The target is a type II toxin-antitoxin system RelE/ParE family toxin from an unclassified Azospirillum.

Target sequence: MKVRWADKALTEAYRIFAYILPDNPTAARAVYDAAFVTANTLVRFPYRYRDRGGGYRRVPVAHYDYCILYGVRQAVDGPYVSIESVRHAARRPQPR

Starting binder sequence: MTPNKIIDVILEVVSEYKKSKDGPPPKAAEKYVSKLEKKLGLDASEAPILQDLVFLVLEKIQNQ

Modelled complex:
């Protein structure tokens, strides 16, 4: 199963990096890298996180106050994980 | 171009900006991105995104 990043989600990841960078370059890189690591873990168990409506699911970015919104989409060559958004999670409860 | 390559370019441009007494951030951003686009062989679709991100970072640094 493949992971595909929507352009919006990539742009959001880049903007998170750019936002943190002047204040803390080490953290900026760590959060950015963690987002991609977290996204790649989804190929093994893509349905692990509950459907929150419309086929969208949420996975926390480990060790940081960010989350990834994703879904499982169908392509001609089979299903793939679609990364739809990367967001700061500070004002949203994380699922247990 | 890989997502890590974009981040590395942003870091390089910020480093060059801090060393140089170039003009205002938007003009400086264009200069550095254009230099690195040629060196790194960036796709034409990647250049506008990179320009926006570099401008955002340099503006924030200037305002600190």
């Amino acid at each position: 199963m493949k992971v595909r990043w929507a352009d919006k989600a990539l742009t959001e990841a880049y903007r998170i990096f750019a936002y943190i960078l002047p204040d803390n370059p080490t953290a900026a890189r760590a959060v950015y890298d963690a987002a991609f690591v977290t996204a790649n873990t989804l190929v093994r168990f893509p349905y692990r996180y509950r459907d929150r409506g419309g086929g969208y699911r949420r996975v926390p970015v480990a060790h940081y106050d960010y989350c990834i919104l994703y879904g499982v989409r169908q392509a001609v060559d089979g299903p793939y994980v679609s990364i739809e958004s990367v967001r700061h999670a500070a004002r949203r409860p994380q699922p247990r | 171009m890989t997502p890590n390559k974009i981040i590395d370019v942003i870091l390089e441009v910020v480093s060059e900006y801090k060393k140089s007494k170039d003009g205002p951030p938007p003009k400086a951003a264009e200069k550095y991105v254009s230099k690195l686009e040629k060196k790194l062989g960036l796709d034409a679709s990647e250049a506008p995104i990179l320009q926006d991100l570099v401008f955002l970072v340099l503006e924030k640094i200037q305002n600190q």

Every structure here is modelled, and every effect on binding comes from a computed score rather than a measurement.

## Ile49Glu

Q: What does Ile49Glu, in the binder's third helix, do to the starting design?

A: It is predicted to weaken binding. Ile49 only grazes target Tyr14, and the glutamate variant cannot be placed reliably. A charge may be unwelcome beside that aromatic ring. The starting design remains the parent sequence, the best so far.

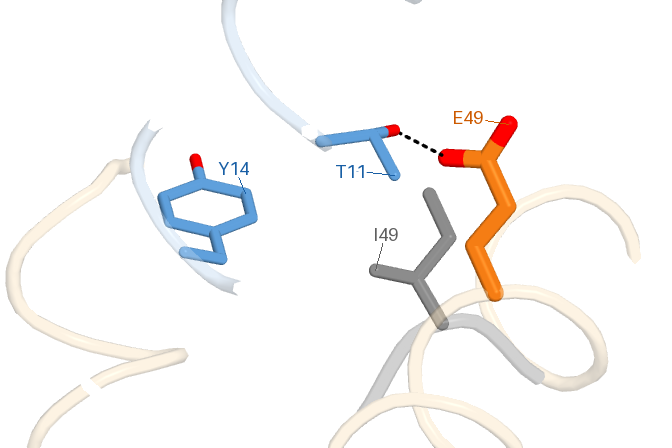
Ile49Glu near target Thr11 and Tyr14, with the old side chain gray, the new one orange and target residues blue. Each close-up shows one of several predicted models, with close polar atoms joined by dashes; the text counts only contacts that most of the models share.

## Ile10Leu + Asp52Glu

Q: How does Ile10Leu + Asp52Glu, spanning helices 1 and 3, fare?

A: It is superior by the score and becomes the parent sequence. Leu10 rests on target Phe17 as isoleucine did, while the longer Glu52 forms a salt bridge with target Arg15, which aspartate hardly reached. Binder Val14 now meets target Leu21, and binder Lys18 hydrogen-bonds to the backbone of target Pro22, though binder Pro3 loses its backbone hydrogen bond to target Tyr32. Neither swap can be credited alone.

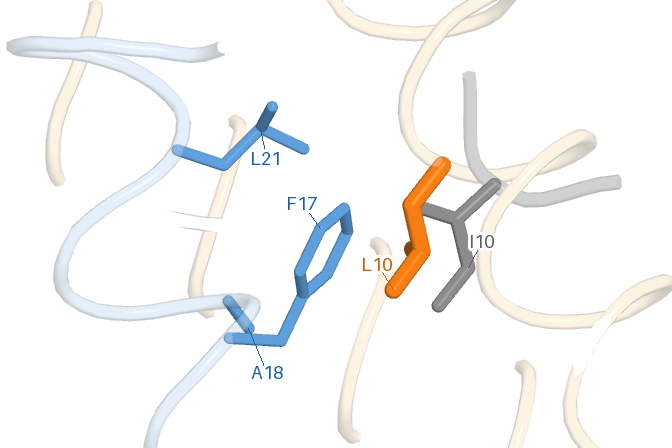
Ile10Leu with target Phe17, Ala18 and Leu21.

## Lys60Tyr

Q: What follows from Lys60Tyr in helix 3?

A: The variant is inferior by the score. Lys60 lies against target Tyr19 and Pro22, hydrogen-bonds to the Tyr19 backbone and forms a salt bridge with target Asp23. Tyrosine's placement is uncertain, but it cannot supply that charge.

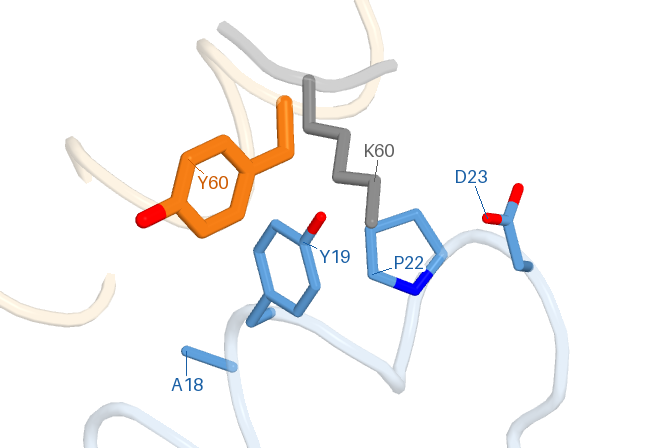
Lys60Tyr with target Ala18, Tyr19, Pro22 and Asp23.

## Lys60Met

Q: How does Lys60Met compare with the parent sequence?

A: Binding is predicted to weaken, so lysine stays. No dependable bound model emerges. Methionine is similarly long and flexible, which suggests that lysine's charged tip matters beside target Asp23 and the Tyr19 backbone.

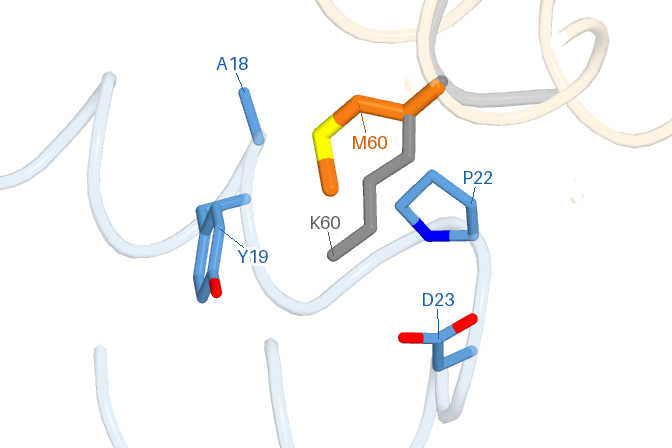
Lys60Met with target Ala18, Tyr19, Pro22 and Asp23.

## Lys18Leu

Q: What is the effect of Lys18Leu in helix 1?

A: By the score, it is inferior and is dropped. Lys18 donates a hydrogen bond to the backbone of target Pro22. A leucine side chain cannot, which may explain the result, although the variant's position on the target is unresolved.

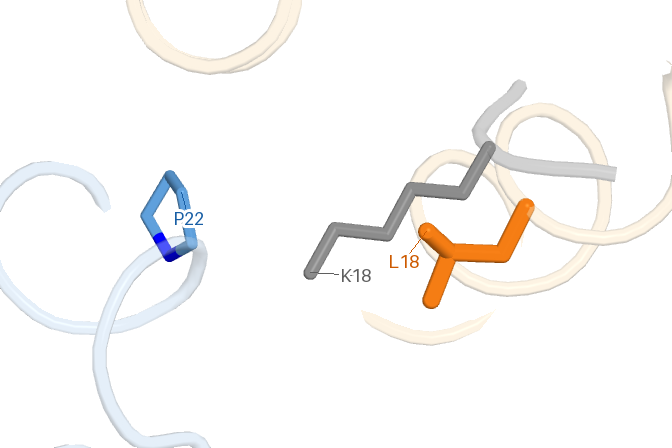
Lys18Leu beside target Pro22.

## Leu53Tyr

Q: What happens with Leu53Tyr in helix 3?

A: This swap is predicted to weaken binding greatly, and leucine is retained. Leu53 nestles against target Tyr14 and Arg15. The tyrosine variant has no trustworthy fit, perhaps because its larger, rigid ring crowds that surface.

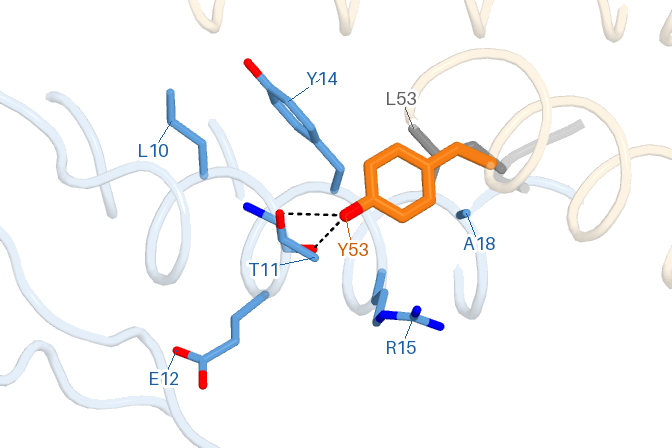
Leu53Tyr with target residues including Thr11, Tyr14, Arg15 and Ala18.

## Ile7Pro

Q: How does Ile7Pro, early in helix 1, turn out?

A: It is predicted to strengthen binding and joins the parent sequence. Proline keeps isoleucine's contacts with target Phe17 and Tyr32. Binder Pro3 regains its backbone hydrogen bond to Tyr32, and binder Leu10 reaches target Ala18. Proline often disrupts helices but is better tolerated near their start, where it may subtly adjust how this one sits.

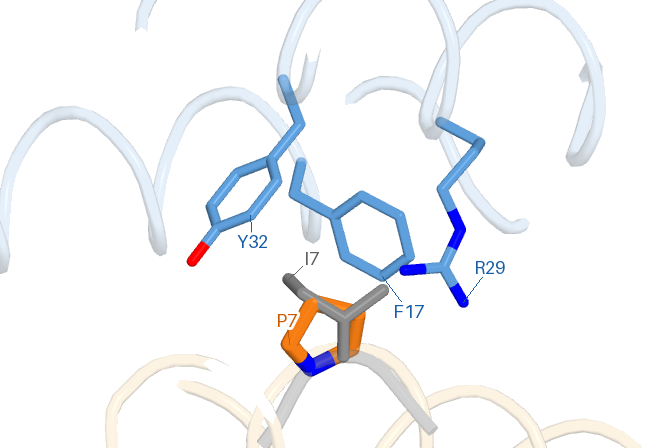
Ile7Pro with target Phe17, Arg29 and Tyr32.

## Leu10Gln

Q: What does Leu10Gln do in helix 1?

A: The variant is far inferior by the score and is discarded. Leu10 covers target Phe17 and Ala18, both nonpolar. Glutamine's contacts cannot be assigned, but its amide would probably give up water there without finding hydrogen-bond partners.

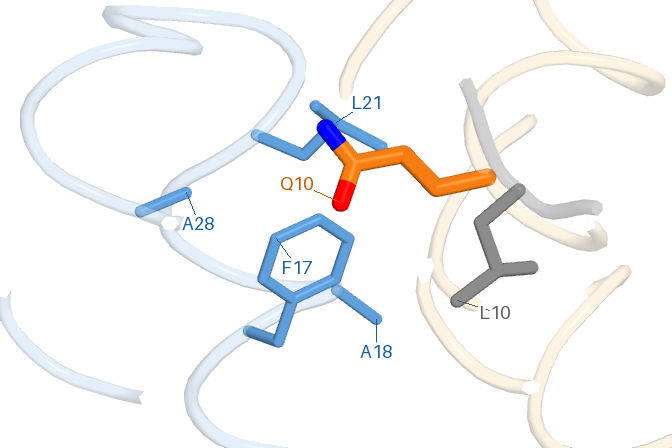
Leu10Gln, overlaid on the earlier design's pose, with target Phe17, Ala18, Leu21 and Ala28.

## Lys60Tyr alongside Pro7

Q: With Pro7 in the parent sequence, how does Lys60Tyr fare?

A: Again it is predicted to weaken binding, with no reliable bound arrangement. Lys60 still engages target Tyr19, Pro22 and Asp23 in the parent sequence, so losing its polar contacts remains the likely cost.

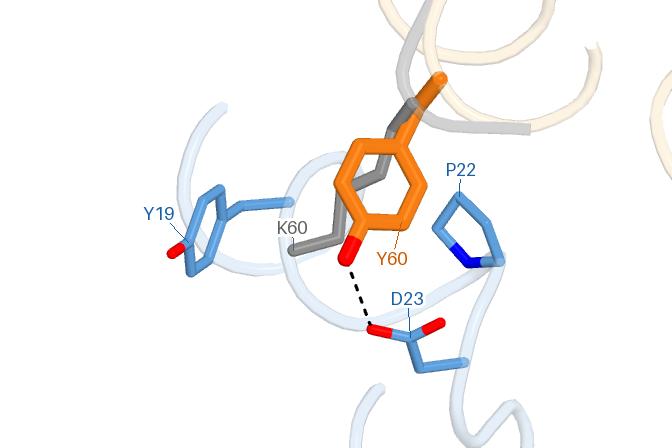
Lys60Tyr with target Tyr19, Pro22 and Asp23.

## Leu10Tyr

Q: What is the result of Leu10Tyr?

A: Predicted binding weakens sharply, so Leu10 stays. Leucine fits against target Phe17 and Ala18, whereas the tyrosine variant cannot be positioned with confidence. Its bulk, its hydroxyl or both may suit this nonpolar patch poorly.

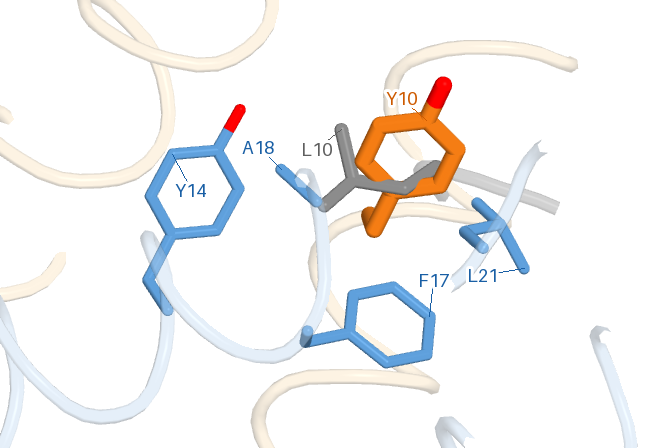
Leu10Tyr with target Tyr14, Phe17, Ala18 and Leu21.

## Ile6Met

Q: Where does Ile6Met, in helix 1, leave the design?

A: It is far superior by the score and is carried forward. Both side chains lean on target Tyr14, so the contacts do not explain the gain. Unbranched, flexible methionine may follow the ring's surface more closely, and sulfur often interacts favorably with aromatic groups.

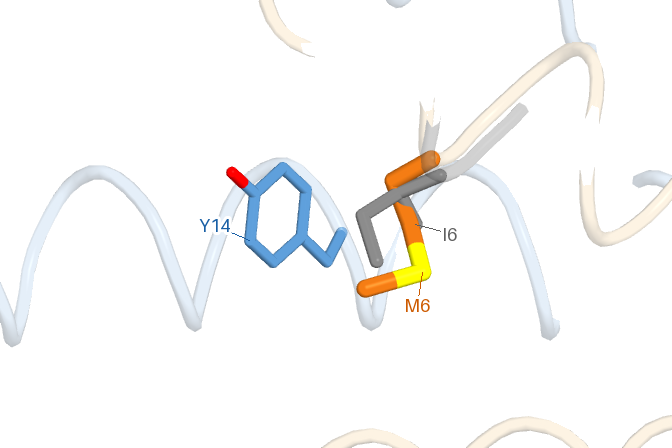
Ile6Met beside target Tyr14.

## Asn4His + Leu58Val

Q: What comes of Asn4His + Leu58Val, in helices 1 and 3?

A: The pair is predicted to weaken binding greatly and is not kept. Neither position touches the target consistently, before or after, so contacts offer no explanation. The binder's own fold might suffer, since valine favors helices less than leucine, but either swap could be responsible.

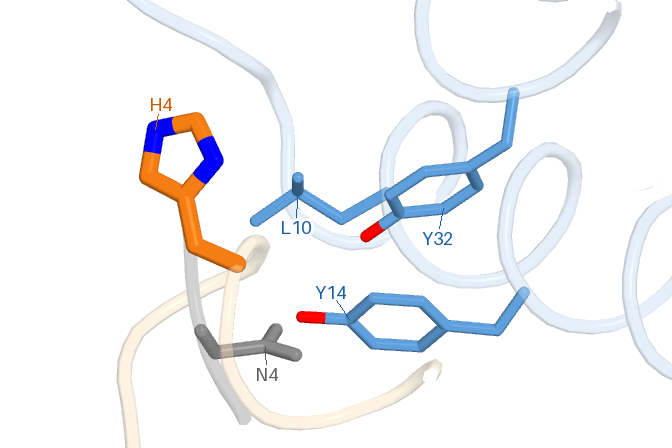
Asn4His with target Leu10, Tyr14 and Tyr32.

## Pro7Lys

Q: How does Pro7Lys, in helix 1, compare with the parent sequence?

A: It is superior by the score and is adopted. Lysine preserves the packing against target Phe17 and Tyr32 and adds a salt bridge to target Asp33. Its hydrocarbon stem and charged tip plausibly suit aromatic rings bordered by an acid. Binder Pro3 also gains packing against Tyr32, and binder Leu11 against target Arg29.

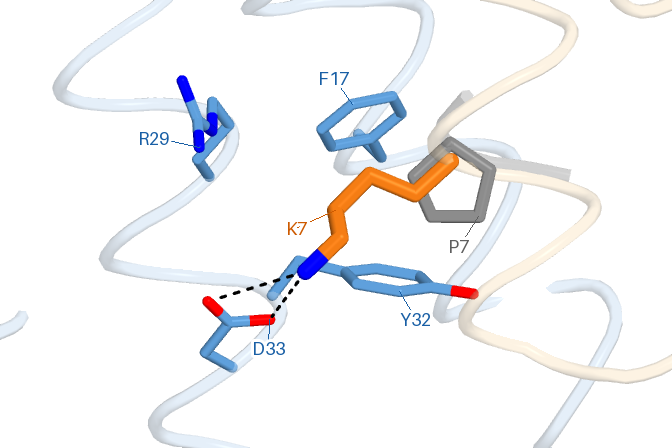
Pro7Lys with target Phe17, Arg29, Tyr32 and Asp33.

## Ile49Leu

Q: What effect does Ile49Leu have in helix 3?

A: Predicted binding is essentially unchanged, and the parent sequence stands. Isoleucine merely brushes target Thr11 and Tyr14, while leucine settles onto Tyr14. Binder Leu11, however, loses contact with target Phe17 and Arg29, possibly offsetting that gain.

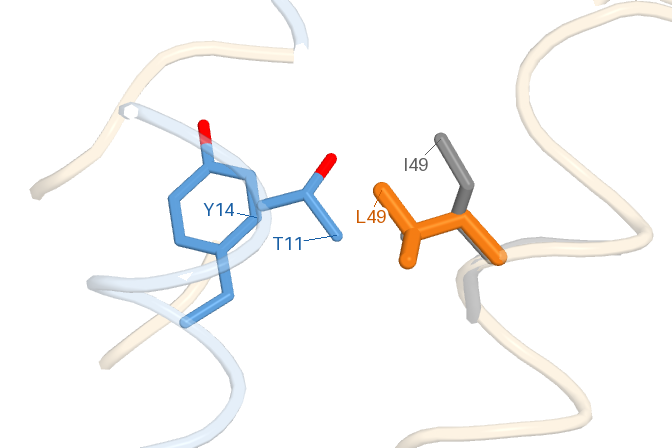
Ile49Leu with target Thr11 and Tyr14.

## Leu10Phe

Q: How does the design respond to Leu10Phe in helix 1?

A: The variant is far inferior by the score and is set aside. Phenylalanine still meets target Phe17, but binder Leu11 parts from target Phe17 and Arg29. Those same losses accompanied Ile49Leu without a net penalty, so they may not be the whole cause. Together with glutamine and tyrosine, this result suggests that position 10 needs both nonpolar character and modest size.

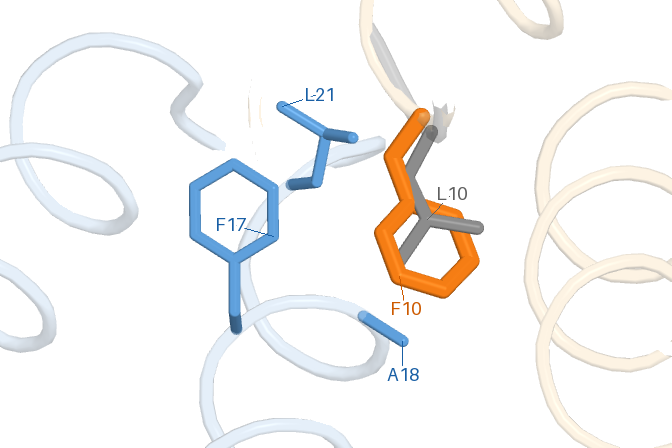
Leu10Phe with target Phe17, Ala18 and Leu21.

## Ile61Met

Q: What does Ile61Met do, late in helix 3?

A: It is about level by the score, so isoleucine remains. Either hydrophobic side chain lies against target Pro22, suggesting some freedom of shape here. Binder Leu11 loses its contact with target Phe17 at no evident cost.

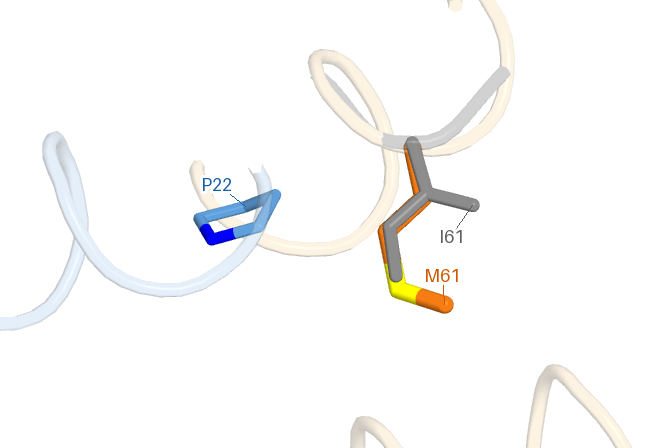
Ile61Met beside target Pro22.

## Val14Ser + Lys18Arg + Ile49Leu

Q: How does Val14Ser + Lys18Arg + Ile49Leu, across helices 1 and 3, fare?

A: The combination is predicted to strengthen binding and is kept. Binder Ser14 maintains valine's contact with target Leu21. Arg18 hydrogen-bonds to the backbone of target Pro22, which Lys18 by now only skims, and Leu49 turns a glancing contact with target Tyr14 into packing. Since Ile49Leu alone was neutral, the gain probably involves one or both helix 1 swaps, perhaps through arginine's reach.

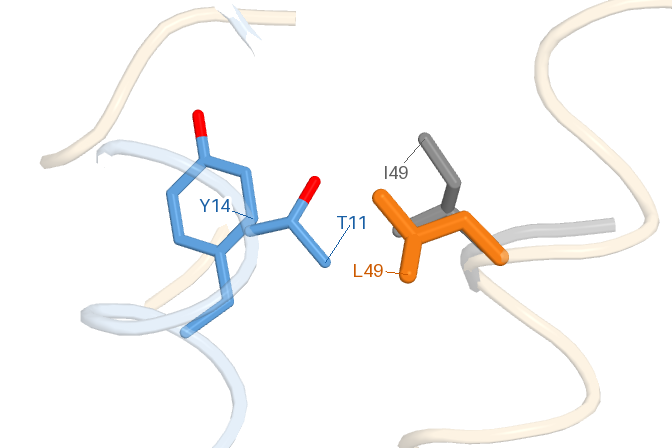
Ile49Leu, one of the three swaps, with target Thr11 and Tyr14.

## What the target wants

This last variant is the best overall, far superior to the start by the score. It carries Ile6Met + Ile7Lys + Ile10Leu + Val14Ser + Lys18Arg + Ile49Leu + Asp52Glu.

Final binder sequence: MTPNKMKDVLLEVSSEYRKSKDGPPPKAAEKYVSKLEKKLGLDASEAPLLQELVFLVLEKIQNQ

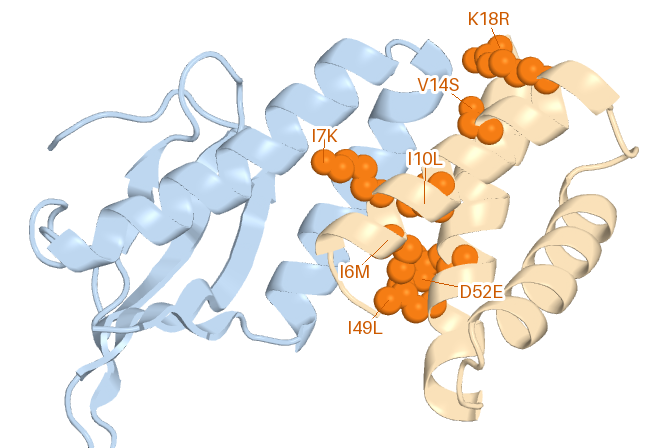
The final complex, with the target pale blue, the binder pale orange and side chains that differ from the start as orange spheres.

The predictions favor a center of nonaromatic, hydrophobic side chains. Binder Met6, Leu49 and Leu53 gather on target Tyr14, binder Leu10 and Leu11 cover target Phe17, and binder Leu56 and Val57 meet target Ala18. At binder position 61, isoleucine and methionine serve about equally against target Pro22.

Around that center, they favor long polar side chains with matching partners: binder Lys7 with target Asp33, binder Glu52 with target Arg15, and binder Lys60 with target Asp23 and the Tyr19 backbone. Binder Arg18 and Gln64 add hydrogen bonds to the backbone of target Pro22, although Gln64 was never varied.

In the binder, the predictions argue against glutamine or aromatic rings at position 10, tyrosine at 53, glutamate at 49 and removing the positive charge at 18 or 60. They also disfavor Asn4His + Leu58Val, a reminder that positions without lasting target contacts can still matter.